Mutating a minibinder against a DUF995 domain-containing protein

The target is a DUF995 domain-containing protein from Hyphomicrobiales.

Target sequence: MKFRLSVTALFFTCVPLSTTLSATLPEGATELSSQEVRSMYEGKSSDWKSVRIFFASDGSAKMVRKDKKAYGEGNWKVSGNKMCLTIETVQVASGKKQKVDDCYTWHKSGEKYFMRWSGDEAKADAYRDNEPSRLSKGDRVSKEFAGLKK

Starting binder: MSLRDRVLEAIARVAERLSERGYTVDIFEDDELVFSSDSGEVVVFPPDDVAESLSEEDRELVEEFWRLYHRLDLTPEERELVRRIVFHAMNVD

Every structure and binding outcome here comes from computed models of the complex, and none is measured.

1. Does mutating the binder's Phe28 to Leu and Glu29 to Asp increase binding, decrease it or leave it unchanged? Phe28, in the first strand, lies against the target's Lys96 and Lys97, while Glu29, in the following loop, has no lasting contact. Predicted binding increases, and this design becomes the incumbent, the one to beat and build on. Leu28 rests against the target's Gln91 and Lys96. Asp29 forms a backbone-to-backbone hydrogen bond with Lys97, touches Gln98 and hydrogen-bonds to the backbone of Lys99. The smaller side chains may let the loop settle against this target strand, though neither can be credited alone.

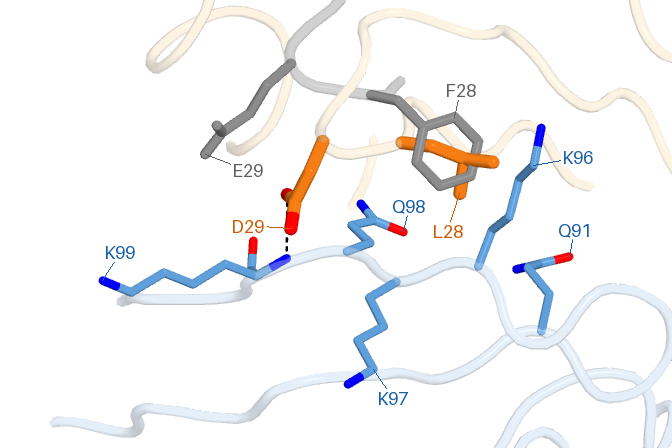
Phe28 to Leu and Glu29 to Asp beside the target's Gln91 and Lys96 to Lys99, with old side chains in gray, new ones in orange and target residues in blue. Throughout, dashed lines are the polar contacts of just the one model drawn; the text counts only contacts that most of the models share.

2. Is binding lower or higher after Asp29 to Lys and Arg84 to Gln? Asp29 holds the strand contacts just described, and Arg84, in the third helix, makes a salt bridge with the target's Asp102 and a hydrogen bond to Ser118. It is predicted to be much lower, so the incumbent stays. Lys29 lets go of the target, and Gln84 reaches only the target's Asp101. Either change could be costly, since one brings positive charge to a lysine-rich strand and the other removes it from an acidic patch.

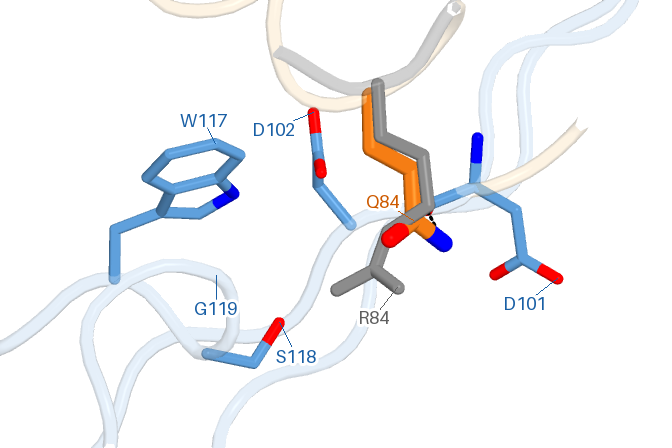
Arg84 to Gln near the target's Asp101, Asp102 and Ser118.

3. What is the likely effect of Thr24 to Ile? Thr24 sits in the first strand, against the target's Arg65. The models point to a gain in binding, and Ile24 is carried forward. Its partner is still Arg65, so no new contact explains the gain. Isoleucine keeps the branched shape that suits a strand, and its larger nonpolar surface may better cover the hydrocarbon part of the arginine.

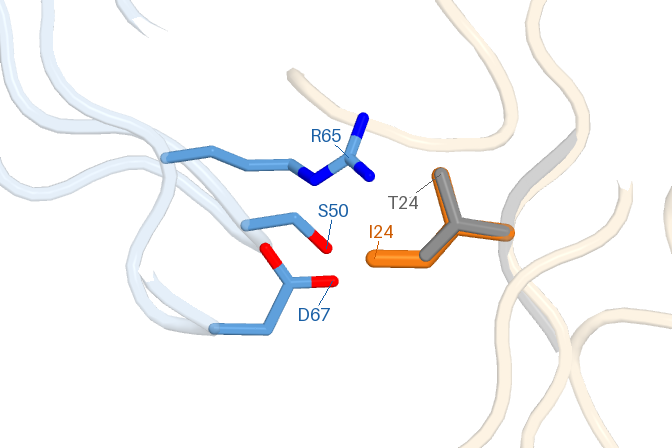
Thr24 to Ile near the target's Ser50, Arg65 and Asp67.

4. Are Asp30 to Gln and Phe87 to Tyr harmful or helpful to the complex? The loop residue Asp30 forms a salt bridge with the target's Lys96, and Phe87, in the third helix, nestles against the target's Met63 and Val100. The pair is predicted to be very harmful and is dropped. Gln30 finds no partner, Tyr87 keeps only Val100, and the binder's Asp29 loses much of its hold. The missing charge may be responsible, as may a hydroxyl pushed into a greasy site.

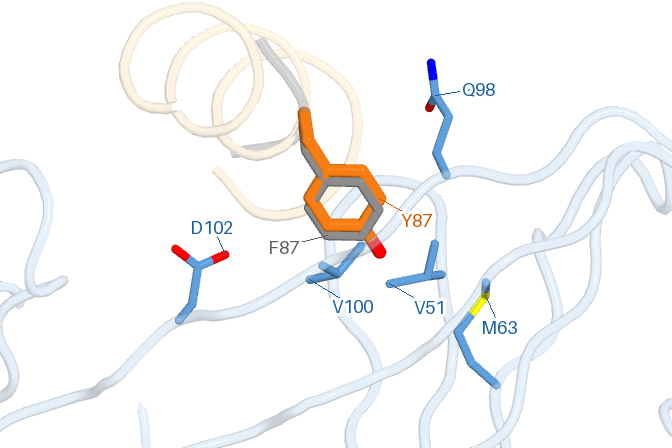
Phe87 to Tyr among the target's Val51, Met63 and Val100.

5. Does Asp26 to Glu raise binding, reduce it or leave it alone? From the first strand, Asp26 makes a salt bridge with the target's Arg65 and a hydrogen bond to Gln91. Predicted binding falls sharply, and Asp26 stays. Glu26 still bonds to Gln91 and now touches Gln98, but the Arg65 bridge is gone, as is the one from the binder's Asp30 to Lys96. With the charge unchanged, the extra carbon probably puts the carboxylate out of position.

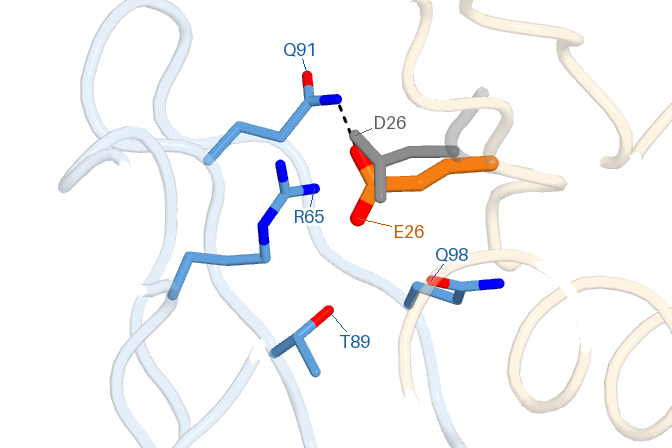
Asp26 to Glu near the target's Arg65, Gln91 and Gln98.

6. Is binding lower or higher with Asp30 to Ser? This time the residue that pairs with the target's Lys96 changes alone. The models put it far lower, and the incumbent stands. Ser30 makes no lasting contact, and the binder's Asp26 also loses the target's Arg65. New contacts with the target's Lys49 and Lys69 evidently do not compensate. Both neutral replacements lose Lys96, which suggests that the charge at position 30 helps anchor this region.

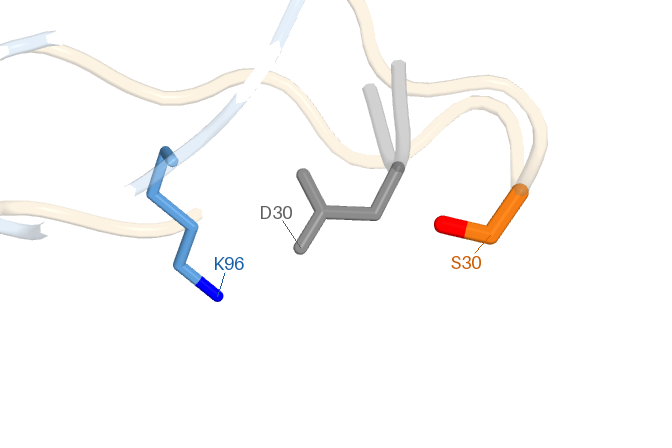
Asp30 to Ser beside the target's Lys96.

7. What should we expect from Leu28 to Phe together with Val62 to Tyr? Leu28 lies against the target's Gln91 and Lys96, while Val62, in the second helix, is not in contact. A loss in binding is expected, so neither is kept. Phe28 touches Gln91, Lys96 and Lys97, but the binder's Asp26 loses its hydrogen bond to Gln91, and Tyr62 stays clear of the target. The ring may crowd its neighbours, which would fit round 1, though an indirect effect of Tyr62 remains possible.

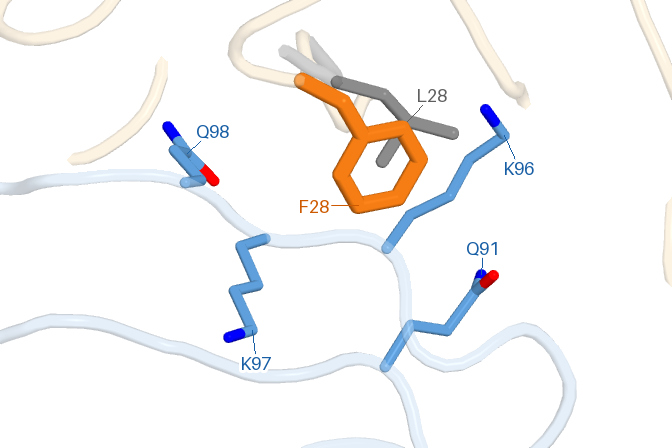
Leu28 to Phe near the target's Gln91, Lys96 and Lys97.

8. Does Met90 to Gln harm or help the complex? Met90, late in the third helix, hydrogen-bonds through its backbone to the target's Ser50. It is predicted to do considerable harm and is discarded. Gln90 keeps that bond, but the binder loses others, from Ser19 to the target's Lys49 and from Asp29 to Lys97. The local contacts do not explain this, although a polar amide here might unsettle how the helix sits.

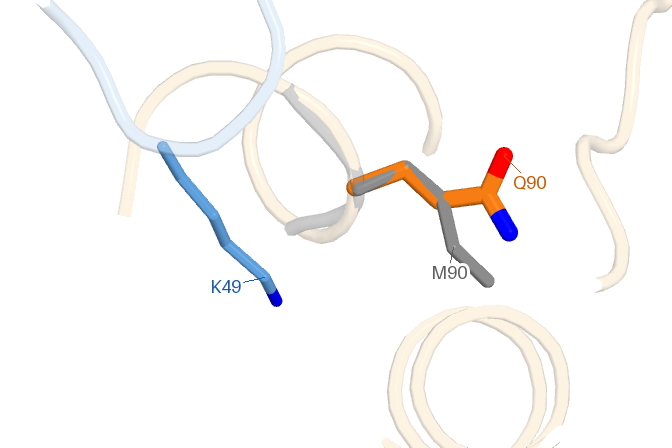
Met90 to Gln near the target's Lys49.

9. Is binding increased, decreased or unchanged by Met90 to Ala and Val92 to Glu? Met90 offers its backbone bond to the target's Ser50, while Val92, in the tail, touches Trp48 and makes backbone hydrogen bonds with Lys49 and Arg134. It increases in the models, giving a new incumbent. Ala90 keeps the Ser50 bond, and Glu92 trades the valine's contacts for a salt bridge with the target's Arg128. The binder's Phe87 now also reaches Trp48 and Val51, though Asp29 releases Gln98 and Lys99. The new charge pair, a closer fit of the helix, or both could account for the gain.

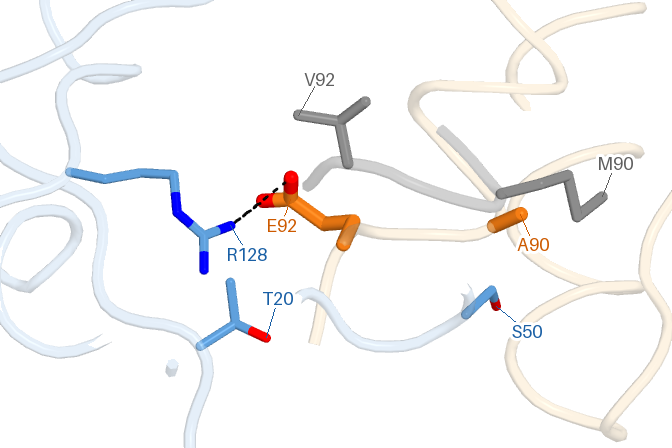
Met90 to Ala and Val92 to Glu near the target's Ser50 and Arg128.

10. Is binding lower or higher after Arg13 to Glu and Pro46 to Arg? Arg13 is in the first helix and Pro46 in a loop, and neither has a regular partner on the target. The prediction is much lower, and both are rejected. The new residues make no lasting contact either, yet the binder shifts, breaking the hydrogen bonds from its Asp26 to Gln91 and from its Asp29 to Lys97. The cause is presumably indirect, perhaps a change in the binder's own shape.

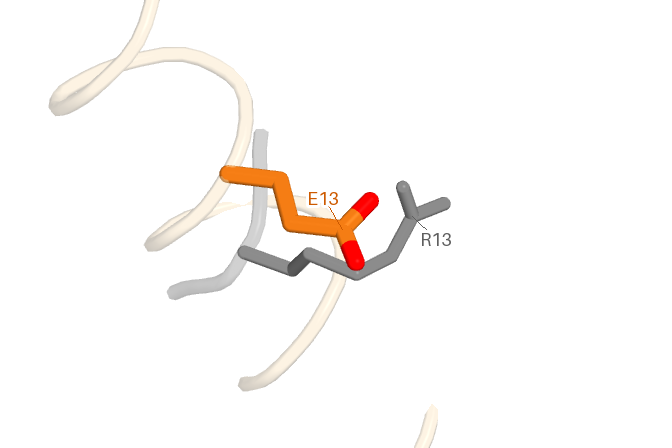
Arg13 to Glu, with no target residue close enough to draw.

11. What is Ala51 to Pro likely to do? The binder's Ala51 is a loop residue away from the interface. Likely no real change in predicted binding, so the incumbent remains. Pro51 also stays off the target, and the loop seems to tolerate its rigid ring.

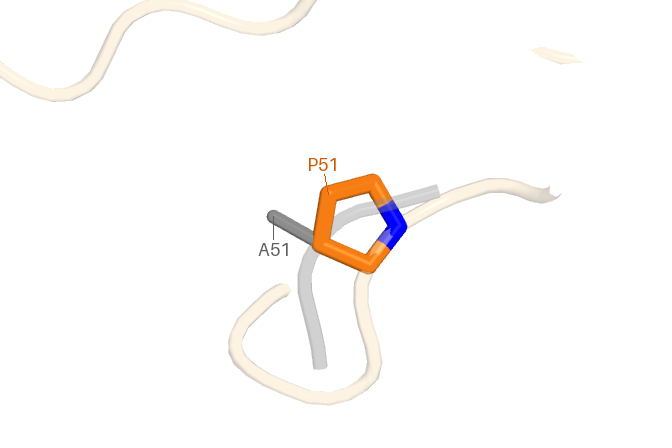
Ala51 to Pro, with no target residue nearby.

12. Are Leu28 to Val and Glu92 to Ile harmful or helpful? Leu28 leans on the target's Gln91 and Lys96, and Glu92 pairs with Arg128. They are strongly harmful in the models and are not kept. Val28 loses touch with the target, while Ile92 gives up Arg128 for the contacts Val92 once made. The binder moves, and its Asp26 parts from the target's Arg65. Valine may be too short for position 28, but the lost tail charge could matter too.

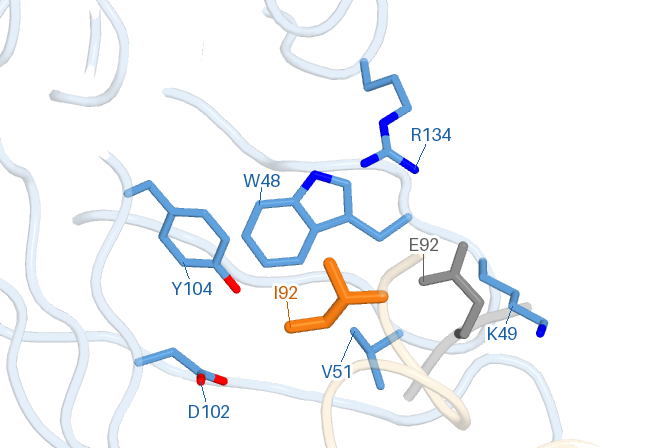
Glu92 to Ile near the target's Trp48, Lys49 and Arg134.

13. Do Asp26 to Gly and Glu80 to Arg strengthen binding, weaken it or make no difference? Asp26 engages the target's Arg65 and Gln91, while Glu80, in the third helix, sits close to the like-charged Asp101. Predicted binding weakens greatly, and the incumbent stays. The models cannot place this binder reliably, so there are no new contacts to read. Given round 5, removing the Asp26 side chain is a plausible cause, but Arg80 is not tested alone.

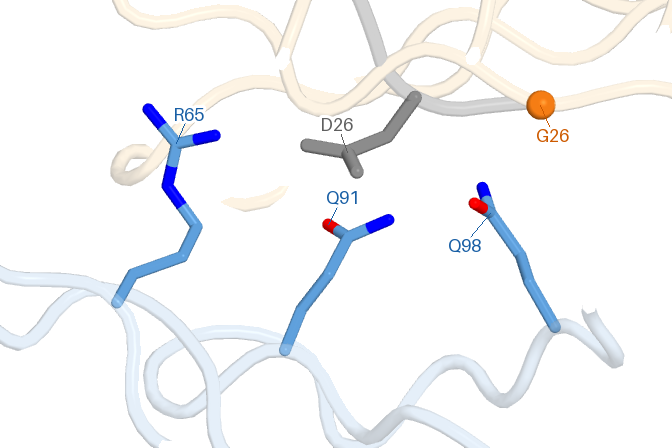
Asp26 to Gly near the target's Arg65, Gln91 and Gln98.

14. Is binding lower or higher with Glu32 to Asp? Glu32, in the second strand, forms a salt bridge with the target's Lys96. Neither: the prediction is essentially the same, and Glu32 is retained. Asp32 makes the same bridge, probably because the flexible lysine can meet either length.

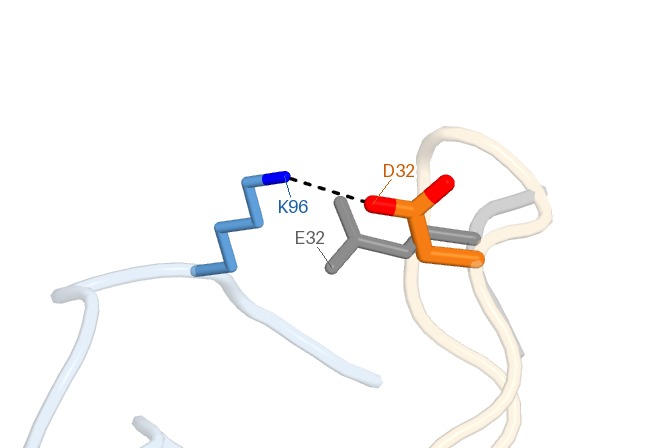
Glu32 to Asp beside the target's Lys96.

15. What is the likely effect of Arg67 to Leu and Asp73 to Gly? These binder residues, in the second helix and a loop respectively, do not engage the target. The models show little difference, and the incumbent is kept. Both replacements stay out of contact, and a new touch between the binder's Asp26 and the target's Gln98 brings no evident benefit.

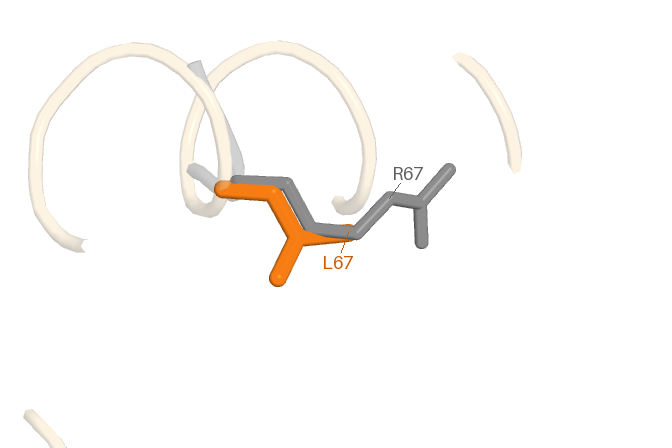
Arg67 to Leu, with no target residue in range.

The best design overall comes from round 9 and carries Thr24 to Ile, Phe28 to Leu, Glu29 to Asp, Met90 to Ala and Val92 to Glu. Its interface is confidently modelled, and it is predicted to bind far better than the starting binder.

Final binder: MSLRDRVLEAIARVAERLSERGYIVDILDDDELVFSSDSGEVVVFPPDDVAESLSEEDRELVEEFWRLYHRLDLTPEERELVRRIVFHAANED

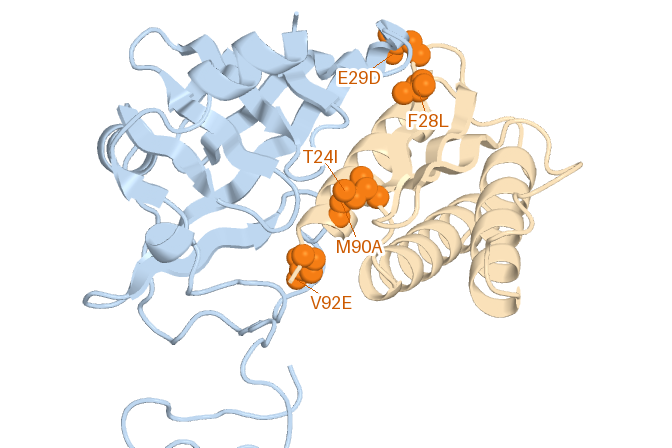
The final complex, with the target in pale blue, the binder in pale orange and side chains that differ from the start as orange spheres.

Along the binder's first strand and loop, the predictions favor acids facing the target's basic residues. The clearest cases are aspartate at 26, for Arg65 and Gln91, and a negative charge at 30, for Lys96, while either acid serves at 32. They also favor isoleucine at 24 against Arg65 and, on evidence from paired mutations, leucine at 28 and aspartate at 29.

In the third helix and tail, again judging from paired mutations, they favor arginine at 84 for the target's Asp102, phenylalanine at 87 for the nonpolar patch of Trp48, Val51, Met63 and Val100, and alanine at 90 together with glutamate at 92, which reaches Arg128. They argue against lengthening Asp26, neutralizing Asp30 or placing glutamine at 90. Mutations away from the interface bring no predicted gain, and some can disturb the whole pose.